Side chains at the interface of a CyaY minibinder

The starting design is a 79-residue minibinder that lays its second and fourth helices across the strands of its target, the iron-sulfur cluster assembly protein CyaY from Verminephrobacter eiseniae. Every structure and binding effect here is computed rather than measured.

Target sequence: MTDLEFMDHAEKLLLAVERSCDRINETTDADLDSQRSGGMLTLVFPNRSQIVINLQKPLHEVWMAARSGGYHYRFDGHAWQDSKGAGEFFACLGRDATVQSGRPLQFAA

Starting binder: SFKEKQRVKKALKEFKKRAEKIKDPDKLMPASVEMLGAVGKDKELKEMFKKILRELKVVHRNDPELIRVFQMFLQLASN

This is the structural model for those sequences.
């Protein structure tokens, strides 16, 4: 995978997270705050806990830092999978966001 | 408040001590996210956190993955 291919897939991932946050805020009172700076996307929950998503272009990885741990996702041609087997990115994000917000939240590509 | 700020300063010092000894980036990332939230928008606390992150880059200078973790949080704390 080239750097350009990585950035194309990774930018789509960040846009999808932002769209999911918008949908959640439009359809619930979860009140998620998303803050984007280049390849860095931060979700802030009402309890002030955070999830950080960051692009690691030299590694072709997407990193997620959440209360539960640190995760490293690689694109396999279809989905973003954690290198240590924690699962698919959007499923993992949904699980951590659910815990940190205290309500069921789903994120999608 | 003065009391909350002192509690965060103590937590930052404890974070530094633990992070000097931890070589697992998957443990350092959640600890760093916690400190990011705790310092919030307070200028003095943010500067303390950034100073600690710079010191950790020196301590772990031979571990490229840990350097990437600390650089990530330096960038976040600078916003």
């Amino acid at each position: 995978m080239t750097d350009l291919e990585f950035m194309d897939h990774a930018e789509k991932l960040l846009l999808a997270v932002e769209r999911s946050c918008d949908r959640i805020n439009e359809t619930t009172d979860a009140d998620l705050d998303s803050q984007r700076s280049g390849g860095m996307l931060t979700l802030v929950f009402p309890n002030r806990s955070q999830i950080v998503i960051n692009l690691q272009k030299p590694l072709h990885e997407v990193w997620m830092a959440a209360r539960s741990g640190g995760y490293h996702y690689r694109f396999d041609g279809h989905a973003w999978q954690d290198s240590k087997g924690a699962g698919e990115f959007f499923a993992c994000l949904g699980r951590d966001a659910t815990v940190q917000s205290g309500r069921p939240l789903q994120f999608a590509a | 408040s003065f009391k909350e700020k002192q509690r965060v300063k103590k937590a930052l010092k404890e974070f530094k001590k633990r992070a000097e000894k931890i070589k697992d980036p998957d443990k350092l990332m959640p600890a760093s996210v916690e400190m990011l939230g705790a310092v919030g928008k307070d200028k003095e606390l943010k500067e303390m956190f950034k100073k600690i992150l710079r010191e950790l880059k020196v301590v772990h200078r031979n571990d490229p993955e840990l350097i990437r973790v600390f650089q990530m949080f330096l960038q976040l704390a600078s916003n």

On binder helix 2, D26 meets target G70, H72 and K84, while M29 and V33 lie around target A65. Helix 4 covers target M40, V52 and W63.

1. We begin with A38K/E65M. Binder A38 has no lasting contact with the target, and E65 rests against target W63. In which direction does the pair push predicted binding? Upward, and this variant becomes the parent sequence, the base for further mutations. M65 touches both L59 and W63 of the target, K38 stays free, and V33 leaves target A65. Methionine may suit that nonpolar patch, but neither mutation is tested alone.

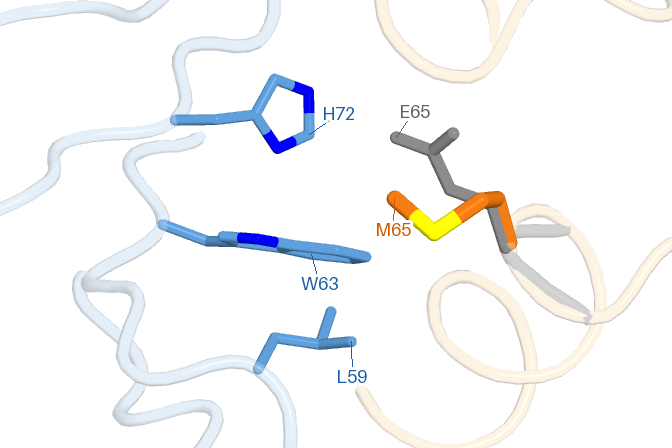
E65M beside target L59, W63 and H72, with the old side chain gray, the new one orange and target residues blue. Each close-up shows one of several predicted models, with close polar atoms joined by dashes; the description keeps to bonds found in a majority of the models.

2. Binder P30 sits in helix 2 against target G69. What consequence does P30A have for binding? It is predicted to strengthen, so the mutation is kept. A30 still touches target G69, binder E4 gains a salt bridge to target R48, and V33 regains target A65, though M65 slips off target L59. Proline lacks the amide hydrogen used in helical hydrogen bonds, so alanine probably lets the helix settle better.

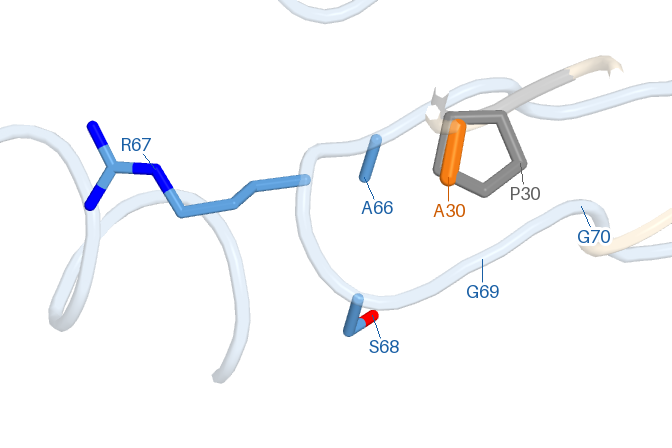
P30A with target A66 through G70.

3. Binder M29 lies against target W63, A65 and G70, L36 against target Q50, and L76 against target M40 and V52. What does M29L/L36H/L76M do to computed affinity? It lowers it slightly, and the parent sequence stands. All three positions keep their partners, and H36 adds a hydrogen bond to target Q50. The contacts do not explain the small loss.

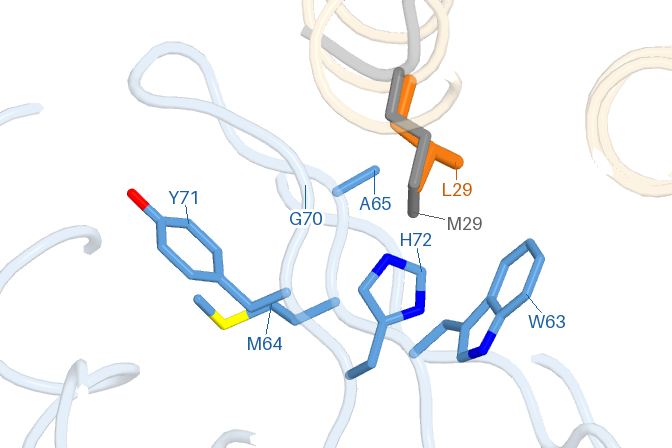
M29L among target W63, A65, G70 and H72.

4. Binder V33 touches target Q50, A65 and A66, M72 covers target V52 and N54, and N79 grazes target S37. Does V33L/M72A/N79R help or hurt? It hurts predicted binding badly and is dropped. L33 adds target V52 and R79 hydrogen-bonds to target Q35 and T42, but A72 hardly reaches the surface and L36 loses target Q50. A hollow at position 72, or crowding at 33, could outweigh the gains.

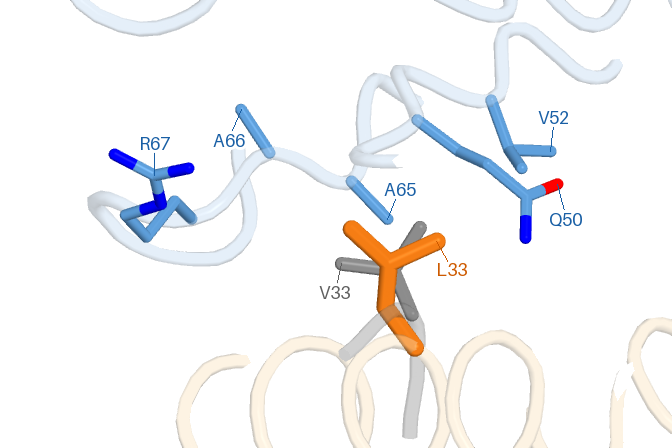
V33L near target Q50, V52, A65 and A66.

5. Binder E4 pairs with target R48, M29 spans target W63, A65 and G70, and A30 meets target G69. Can you say what E4Q/M29V/A30T does to the interaction? It loosens it greatly in the prediction, so the parent sequence remains. The salt bridge to target R48 goes, V29 retains only target A65, T30 merely skims the surface, and D26 loses its backbone hydrogen bond to target G70. Adjacent beta-branched residues may fit this helix poorly, though the lost charge could also matter.

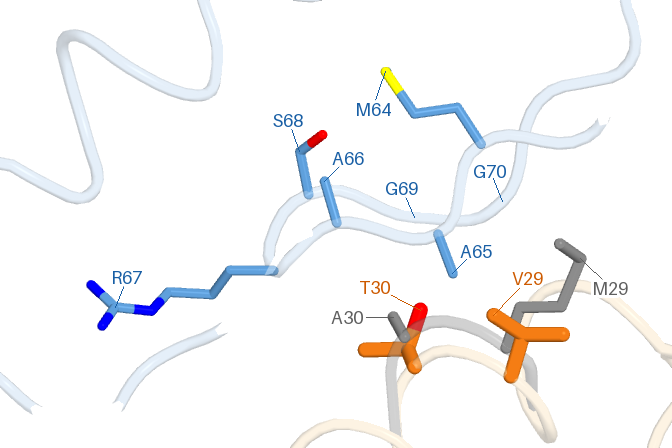
M29V and A30T facing target M64 through G70.

6. Binder D26 hydrogen-bonds to target G70, backbone to backbone, and to target H72, and forms a salt bridge with target K84. Binder G37 only brushes target R48 and Q50. Which way does D26H/G37W push modelled binding? Sharply downward, and both are discarded. H26 keeps its neighbours but loses the salt bridge and the hydrogen bond to target H72. W37 spreads over target S49, Q50, A66, R67 and Q100, while V33 loses target Q50 and A66. The missing carboxylate, the added bulk or both may be responsible.

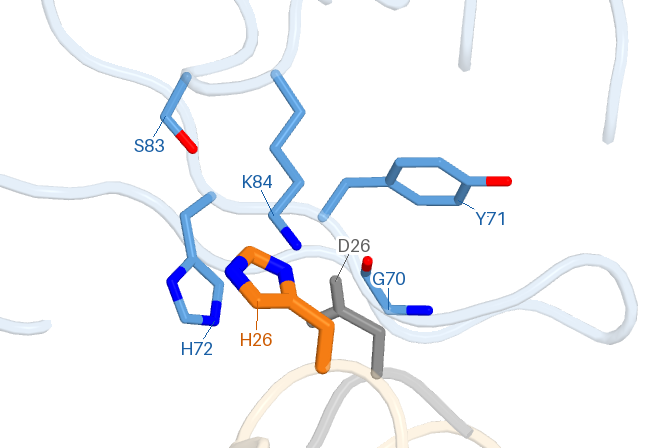
D26H beside target G70, H72 and K84.

7. Binder M29 and R68 both lean on target W63, with R68 also touching target L59 and hydrogen-bonding to target Q56. Binder L76 covers target M40 and V52. What follows for binding from M29W/R68Y/L76W? It is predicted to become far weaker, and the parent sequence is retained. The binder cannot be placed reliably, so there are no new contacts to read. Three aromatic side chains may be more than this interface can accommodate.

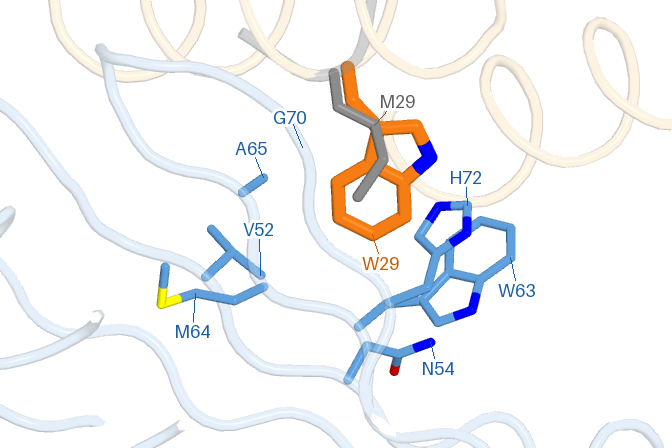
M29W with target W63, A65 and G70.

8. Return to binder G37, just within reach of target R48 and Q50. What does G37S do to affinity? Nothing meaningful; predicted affinity holds steady, and glycine stays. Serine hydrogen-bonds to the target backbone at R48 and Q50, perhaps only repaying the cost of displacing water.

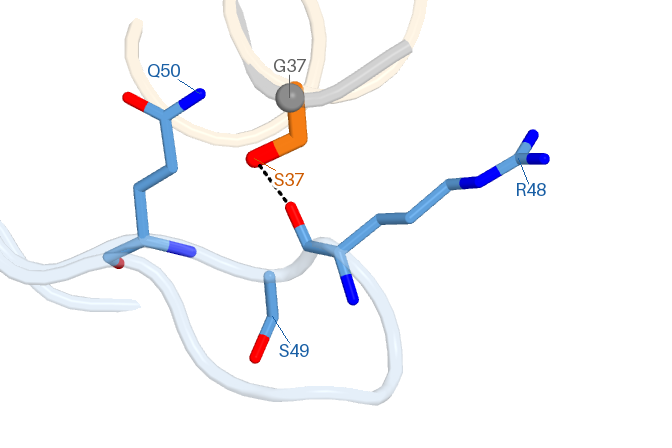
G37S next to target R48, S49 and Q50.

9. On binder helix 4, Q71 has no regular partner, Q75 touches target M40, and L76 touches target M40 and V52. Does Q71N/Q75K/L76A help or hurt? It helps predicted binding slightly, giving a new parent sequence. N71 remains free, K75 and A76 both meet target M40, and binder F73 now reaches target A65. A smaller residue at 76 might let the helix nestle closer, but the credit belongs to the set.

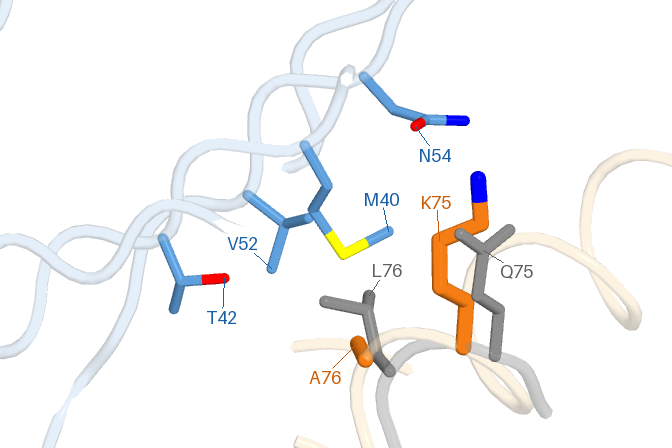
L76A and Q75K near target M40, T42, V52 and N54.

10. Neither K3 in binder helix 1 nor F70 in helix 4 holds on to the target. Can you say how K3A/F70L affects the interaction? The modelled interaction holds, and the parent sequence is unchanged. The replacements also stay clear of the target, which probably explains the indifference.

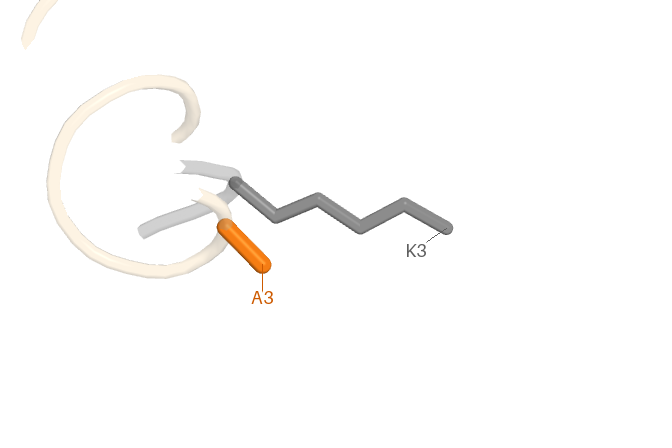
K3A, with no target residue close enough to draw.

11. Binder K46 in helix 3 has no steady partner, M65 lies on target L59 and W63, and K75 on target M40. Where does K46Q/M65E/K75Q push predicted binding? Nowhere much, so it is not adopted. Q46 is free, Q75 keeps target M40, and E65 only grazes target W63 and H72. Unless effects cancel here, methionine at 65 matters less than the first round might suggest.

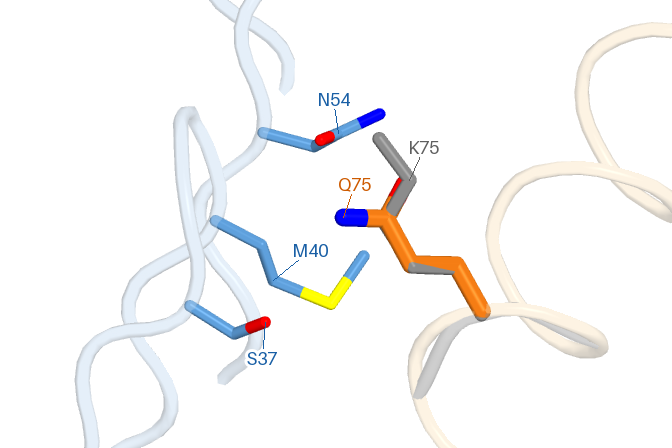
K75Q with target S37, M40 and N54.

12. Binder A30 touches target G69, V69 rests on target W63, and M72 on target V52 and N54. What consequence does A30Y/V69M/M72V have? Computed binding becomes much weaker, and the variant is set aside. Y30 shifts to target R67, M69 scarcely meets target W63, and V72 loses target V52. Binder D26 also loses its hydrogen bonds to target G70 and H72. Tyrosine may pry helix 2 away while helix 4 loses packing.

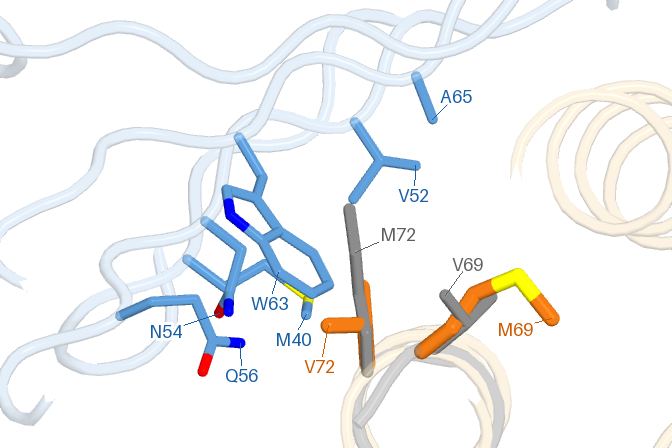
M72V and V69M over target V52, N54 and W63.

13. Binder F15, in helix 1, makes no sustained target contact. What does F15Y do to expected affinity? It leaves it about level, so phenylalanine remains. Tyrosine finds no target partner either, and its hydroxyl is apparently tolerated.

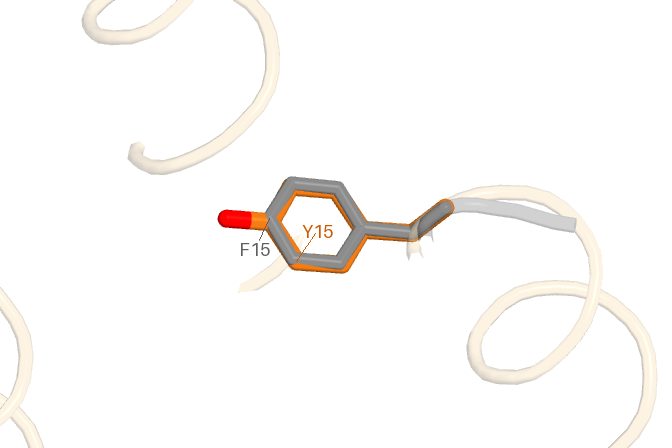
F15Y, with no target residue within drawing range.

14. Binder D26 engages target G70, H72 and K84, A30 meets target G69, and N79 now hydrogen-bonds to target S37. Does D26E/A30N/N79S help or hurt? Neither, by prediction, and the parent sequence stays. E26 keeps the bonds to target H72 and K84 but loses the backbone bond to target G70. N30 hydrogen-bonds to the target backbone at A66 and R67, while S79 gives up the bond to target S37. Gains and losses may balance.

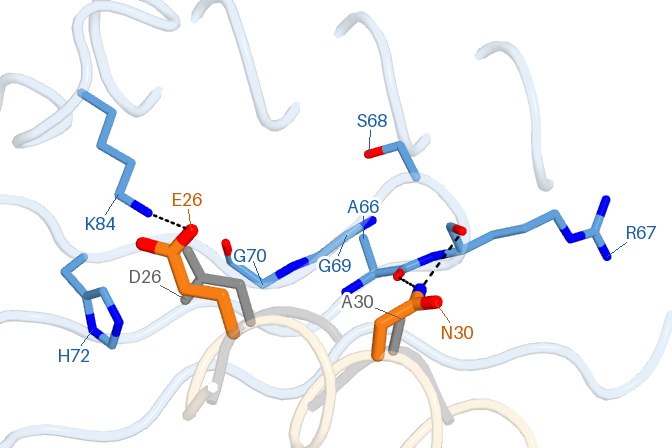
D26E and A30N with target A66, R67, G70, H72 and K84.

The best design is therefore that of round 9, which carries P30A/A38K/E65M/Q71N/Q75K/L76A. It is predicted to bind far better than the start, with a confidently modelled interface.

Final binder: SFKEKQRVKKALKEFKKRAEKIKDPDKLMAASVEMLGKVGKDKELKEMFKKILRELKVVHRNDPMLIRVFNMFLKAASN

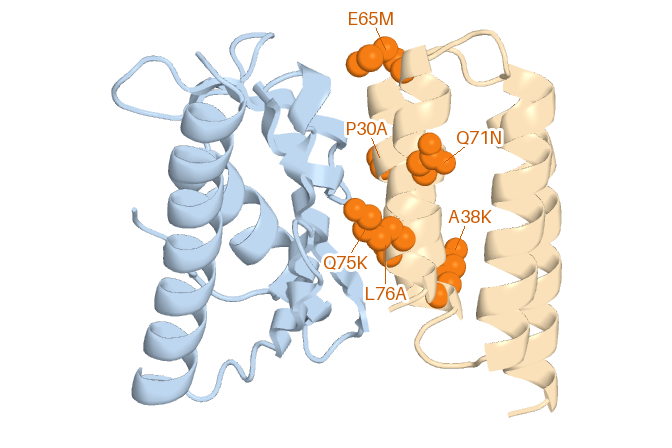
The whole final complex, with the target pale blue, the binder pale orange and side chains that differ from the start as orange spheres.

So what does this target want? On binder helix 2, the predictions favor an acidic residue at 26 for target H72 and K84, methionine at 29 over target W63 and A65, and alanine rather than proline at 30, the only gain traced to a single mutation. Moderate nonpolar side chains at 33 and 36 cover target Q50, and position 37 accepts glycine or serine. From helix 1, E4 pairs with target R48.

On helix 4, they favor arginine at 68 for target Q56 and W63, valine at 69 and a long nonpolar side chain at 72 for target V52 and N54, while alanine suffices at 76. They disfavor variants that bring aromatic bulk to 29, 30 or 37, place beta-branched residues at 29 and 30, or shorten 72, although each of these warnings comes from mutations made in combination.